The target was the Ig-like C2-type domain of human immunoglobulin superfamily member 10.

Target sequence: PRIRQSNKTNKRIKAGDTAVLDCEVTGDPKPKIFWLLPSNDMISFSIDRYTFHANGSLTINKVKLLDSGEYVCVARNPSGDDTKMYKLD

Starting minibinder: NAPNLSERERRREIREVAEEVVRRNEEALEREGFSRRNFGREANRFINEAARTFRRRYGRPPSQYRFMADVFDVVEELMEALLERIERARQ

This is the structural model for those sequences.
Amino acid sequence: PRIRQSNKTNKRIKAGDTAVLDCEVTGDPKPKIFWLLPSNDMISFSIDRYTFHANGSLTINKVKLLDSGEYVCVARNPSGDDTKMYKLD
Amino acid sequence: NAPNLSERERRREIREVAEEVVRRNEEALEREGFSRRNFGREANRFINEAARTFRRRYGRPPSQYRFMADVFDVVEELMEALLERIERARQ
């Protein structure tokens, strides 16, 4: 699969605001998509302050200082993997 | 014990850990009403549990996203099989 890459992957978000991390994916068969948090925990389902969208994007509501770090979108299908990394500050 | 597991050995150990995690939670899942509706939530939870268990036992793999994708594939497979068995038994 292929994730659309971008030059703007450093996100500076104020505490209390909402961060939206885009993960636009193409590929056949349709890829699985998940996110890795800075803790290396996986998000593939909406939980707590995280909204996992059908298109693969991740929304982080009411950002806290502890949310800072690297977020990685991972797309996988039988042909392989692709990743896109954001740094949230 | 080894951060130097080969890729084949790592995949084998991932499956063993995932099987252990799903097996020890099987009765609770049945009791709590595991279904298609909550599959995503439960799968996400057990993927993270299996990953944490693997890391504790064998150390951190060199590629986290490849590792997590492998764990995801195996846990999802096992939980699909479990759901099918549970649904059959509910008939």

All structures and outcomes here are computed predictions, untested by experiment.

The first trial evaluated R66I and D70T in the binder's third helix. This binder was predicted to bind far more weakly than the start and was dropped. R66 had only grazed target R76 and D81, whereas D70 had formed a salt bridge with R76 that neutral threonine could not keep. That loss is a plausible cause, though neither replacement was tried alone.

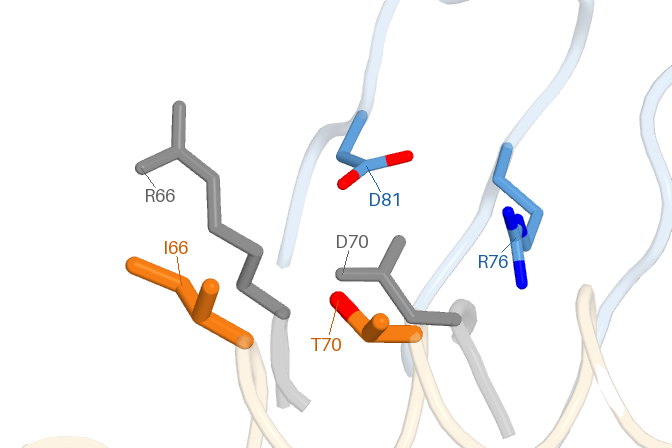
R66I and D70T near target R76 and D81, with old side chains in gray, new ones in orange and target residues in blue. Only one of the repeated predictions is pictured each time, with dashes for its possible hydrogen bonds; a bond that most other predictions lack is treated as absent in the text.

The prediction for Y65R, also in helix 3, was weaker binding, so tyrosine stayed. Its ring had rested on target V74 and T83, while arginine shifted to L36 and V72. This largely nonpolar patch of strands probably suits a flat ring better than a flexible, charged chain.

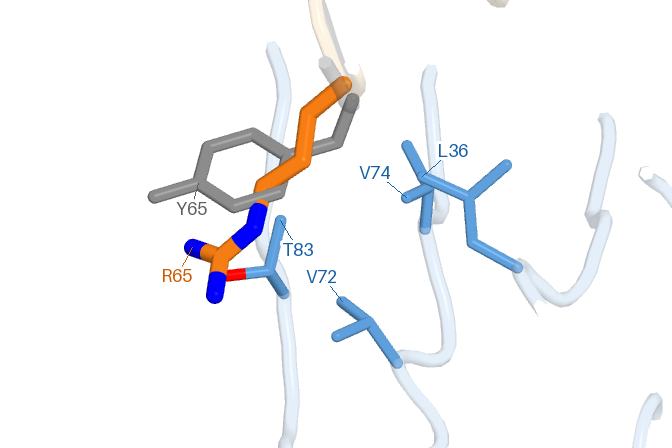
Y65R beside target L36, V72, V74 and T83.

With T53E in helix 2, the modelled complex stayed about as strong as before, and the replacement was not kept. Neither threonine nor glutamate made a lasting contact with the target, so the added charge apparently had little to act on.

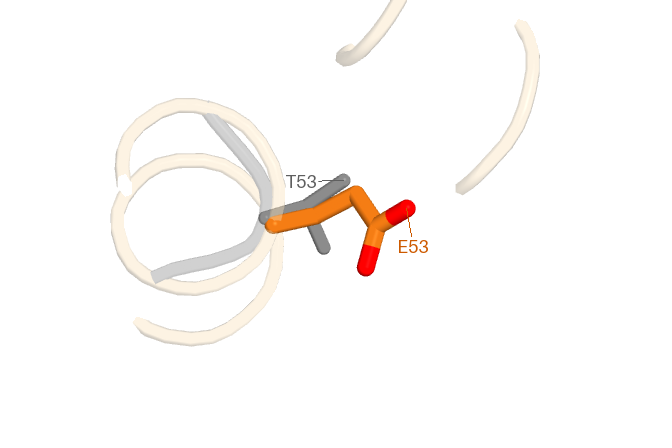
T53E, with no target residue close enough to be drawn.

Next came N48F in helix 2. This binder was predicted to bind far more weakly and was discarded. N48 had lain against target D41 and M42 and hydrogen-bonded to the M42 backbone. Phenylalanine cannot make that bond and may be too bulky here, but the altered binder could not be placed reliably on the target, leaving its contacts unknown.

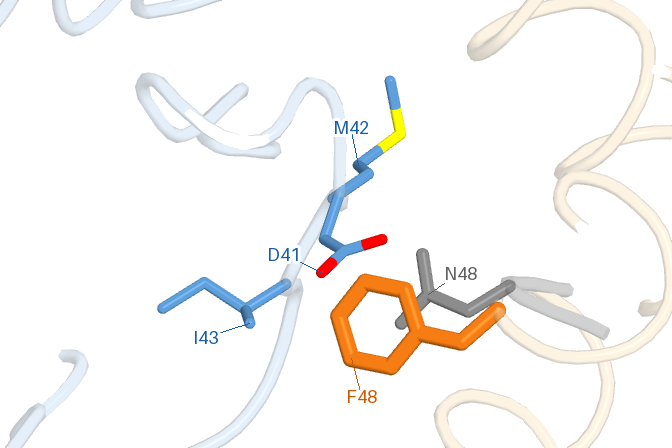
N48F beside target D41, M42 and I43.

Y65W was predicted to strengthen binding, and it gave the best design so far. Tryptophan kept tyrosine's contacts with target V74 and T83 and also reached D81, suggesting that its larger ring system covered the strands more fully. Over in helix 2, binder N44 gained packing against target M42 and F45.

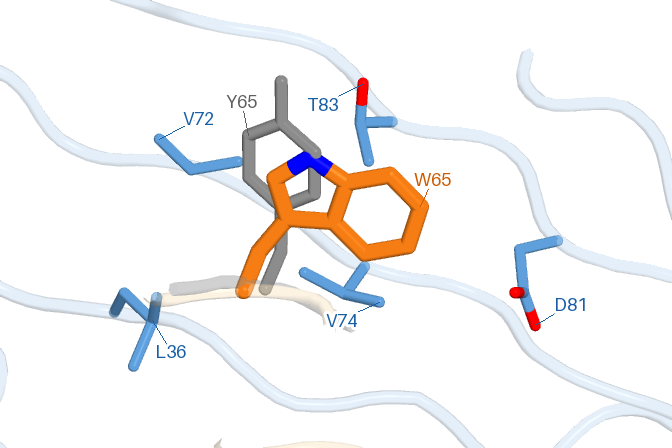
Y65W among target L36, V72, V74, D81 and T83.

Owing to F72M in helix 3, the modelled complex weakened, so phenylalanine remained. Methionine touched the same target residues, K32, F34 and M42, but salt bridges from binder D70 to target R76 and from binder D73 to target K32 disappeared. The rigid ring may have held this stretch of helix in place better.

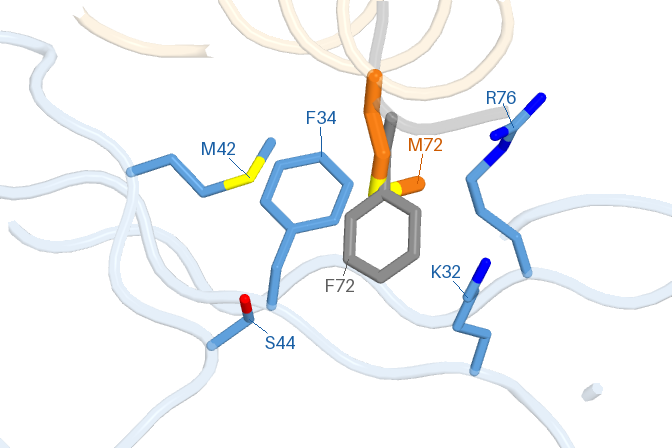
F72M near target K32, F34, M42 and R76.

The next trial evaluated M68N in helix 3. This binder was computed to bind more weakly than the best design so far and was set aside. Asparagine still met target F34 and L36, but a short polar amide is probably a poor partner for those greasy side chains. Binder N44 and R55 also lost their hydrogen bonds to the target backbone at M42 and N40, respectively.

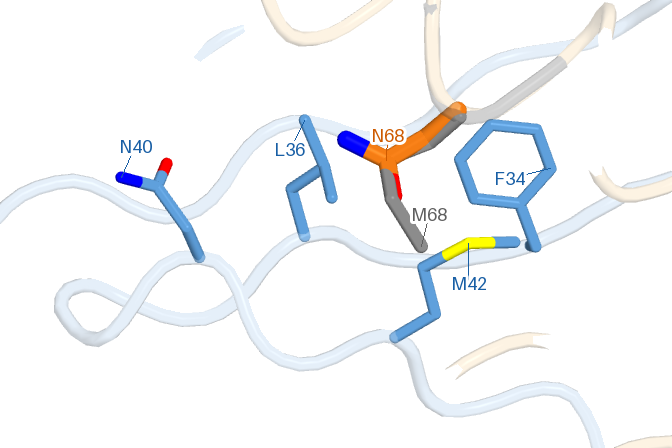
M68N beside target F34, L36, N40 and M42.

The prediction for A43L with D73T was stronger binding, and both replacements were carried forward. In helix 3, T73 traded aspartate's salt bridges with target K32 and R76 for a hydrogen bond to R76, while binder M68 gained contact with target M42. Binder position 43, in helix 2, had no stable target contact before or after. The contacts do not clearly explain the gain, and neither replacement can take the credit alone.

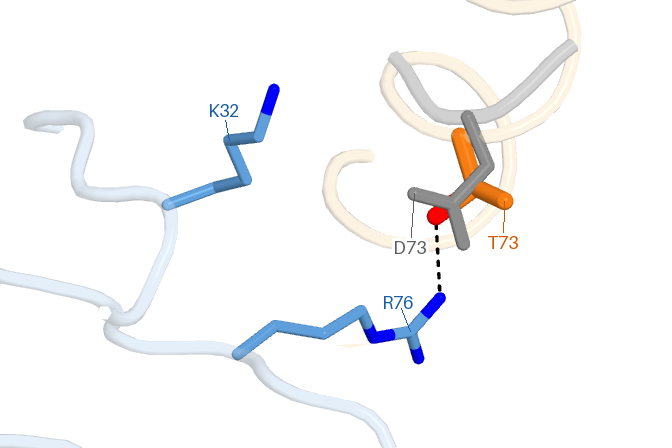
D73T beside target K32 and R76.

With N4S and M68Y, the modelled complex held about as well as before, and neither was adopted. Binder position 4 sat in a loop and did not engage the target. Y68 preserved methionine's contacts with target F34, L36 and M42 and added N40, but binder R55 lost its bond to the N40 backbone and binder F72 left M42. The gains and losses may have cancelled.

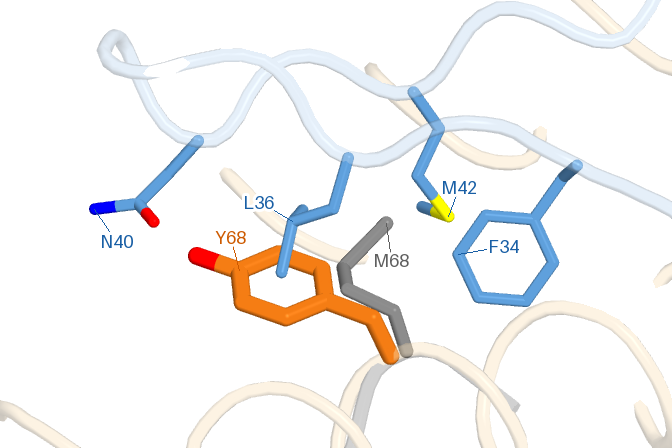
M68Y beside target F34, L36, N40 and M42.

N48M and T73Q were evaluated together. This binder was predicted to bind more weakly and was not kept. Q73 retained the hydrogen bond to target R76, whereas M48 lay against target D41 and M42 without asparagine's bond to the M42 backbone. Together with N48F, this hints that the backbone bond matters, although glutamine could share the blame.

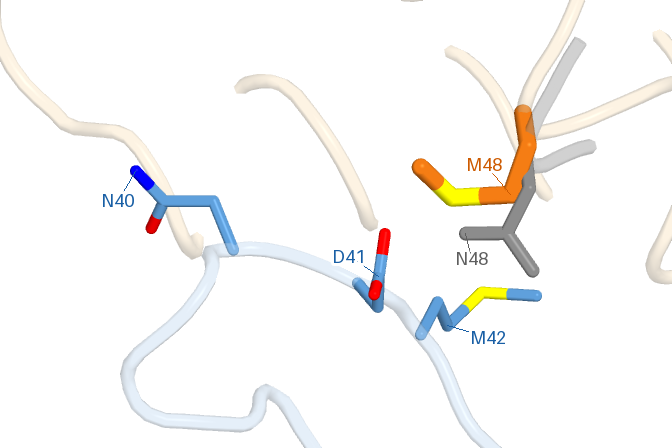
N48M beside target N40, D41 and M42.

W65M with E76W, both in helix 3, was predicted to weaken binding greatly, and the pair was dropped. Methionine held on to target V74 and T83 but no longer reached D81. Binder W76 leaned against target K32, where glutamate had made a salt bridge. The smaller packing surface, the missing charge pair or both could account for the decline.

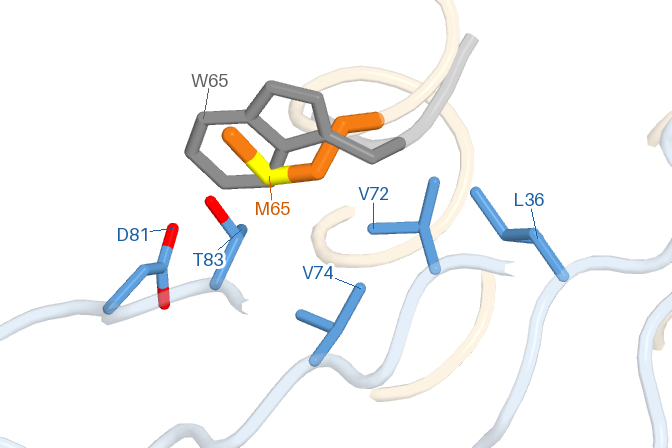
W65M among target L36, V72, V74, D81 and T83.

Owing to W65R, the computed complex weakened, and tryptophan stayed. Arginine gave up target V74 and D81 for L36 and V72, much as it had before. It hydrogen-bonded to target T83 this time, but that apparently could not make up for a broad aromatic face.

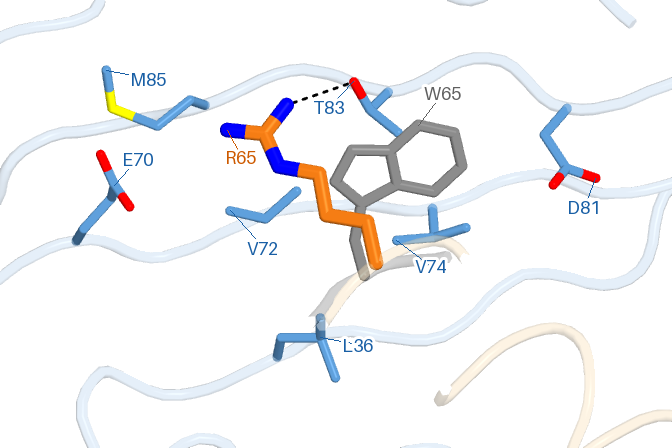
W65R near target L36, V72, V74, D81 and T83.

Another trial evaluated N44Q in helix 2. This binder was predicted to bind more strongly and became the best design so far. Asparagine had touched target M42 and F45 and hydrogen-bonded to the side chain and backbone of S44. Glutamine kept that packing, added target I43, and bonded to the backbone of S44 and F45. Its extra methylene probably let the amide fit this target loop better.

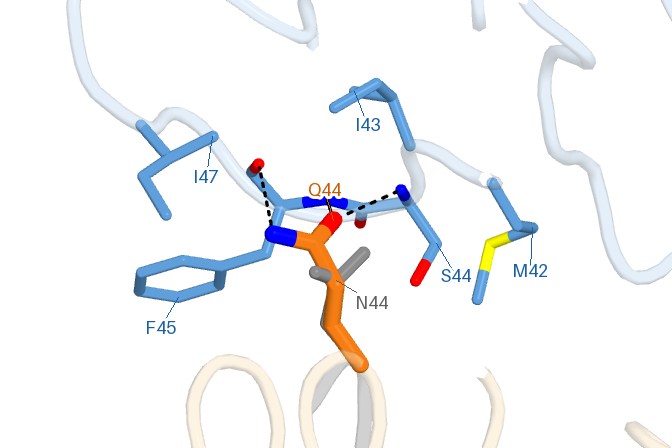
N44Q beside target M42, I43, S44, F45 and I47.

The prediction for Q44I was much weaker binding, so glutamine remained. Isoleucine nestled against target M42, S44 and F45, but its hydrocarbon side chain could not hydrogen-bond to the loop's backbone. Binder R55 also lost its bond to the backbone of target N40. Packing alone seemed insufficient at this position.

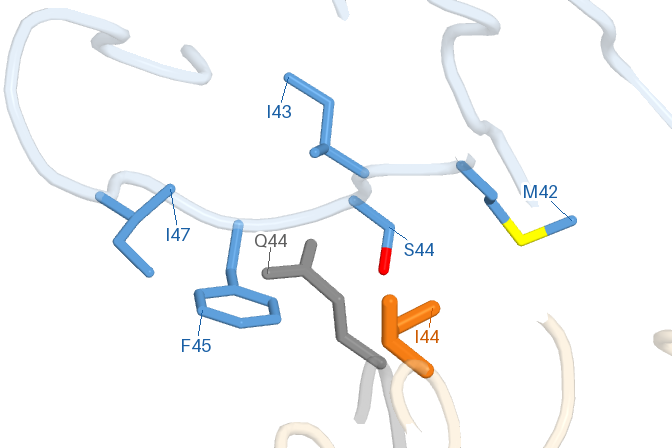
Q44I beside target M42, I43, S44, F45 and I47.

With M68V and T73Y, the modelled complex weakened, and both were discarded. Valine still reached target F34, L36 and M42, though it may have filled the space less well. Tyrosine lost threonine's hydrogen bond to target R76 and found no lasting partner in its place. The two effects could not be separated.

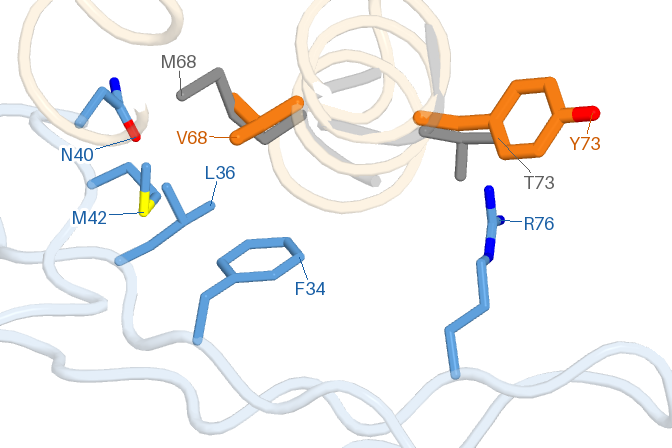
M68V and T73Y near target F34, L36, N40, M42 and R76.

R60N, in a binder loop, was evaluated next. This binder was predicted to bind about as strongly as the best design so far and was not adopted. Arginine had only brushed target N40, and asparagine made no persistent contact, so there was probably little to lose.

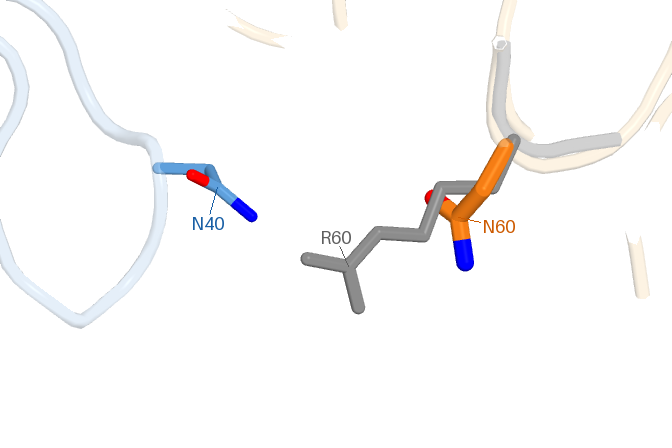
R60N near target N40.

The best design overall carried A43L, N44Q, W65 in place of tyrosine, and D73T. It had a confidently modelled interface and was predicted to bind far more strongly than the start.

Final sequence: NAPNLSERERRREIREVAEEVVRRNEEALEREGFSRRNFGRELQRFINEAARTFRRRYGRPPSQWRFMADVFTVVEELMEALLERIERARQ

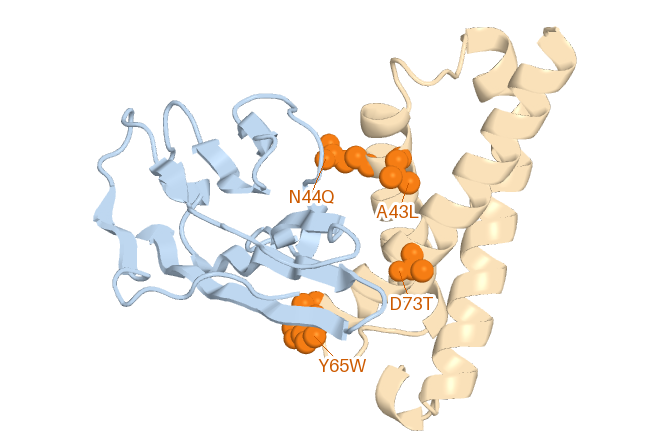
The whole final complex, with the target in pale blue, the binder in pale orange and the side chains from A43L, N44Q, Y65W and D73T as orange spheres.

Against this target, the predictions favor a binder whose helix 2 offers polar side chains to the exposed backbone from target N40 to F45. Glutamine suited binder position 44 and asparagine position 48, with R55 bonding alongside them. Hydrophobic replacements at 44 and 48 are best avoided, since every design carrying one fared worse.

On helix 3, they favor large, mostly nonpolar side chains against the target's strands: tryptophan at binder position 65 over target V74, D81 and T83, phenylalanine at 72 over K32, F34 and M42, and methionine at 68 over F34, L36 and M42, where tyrosine also seemed tolerated. Arginine at 65, asparagine at 68 and methionine at 72 each lowered predicted binding.

The evidence around target K32 and R76 is less direct, because it came from paired replacements. It favors keeping binder D70 and E76 acidic for their salt bridges, with a small hydrogen-bonding threonine at 73, whose gain was seen only together with leucine at binder position 43.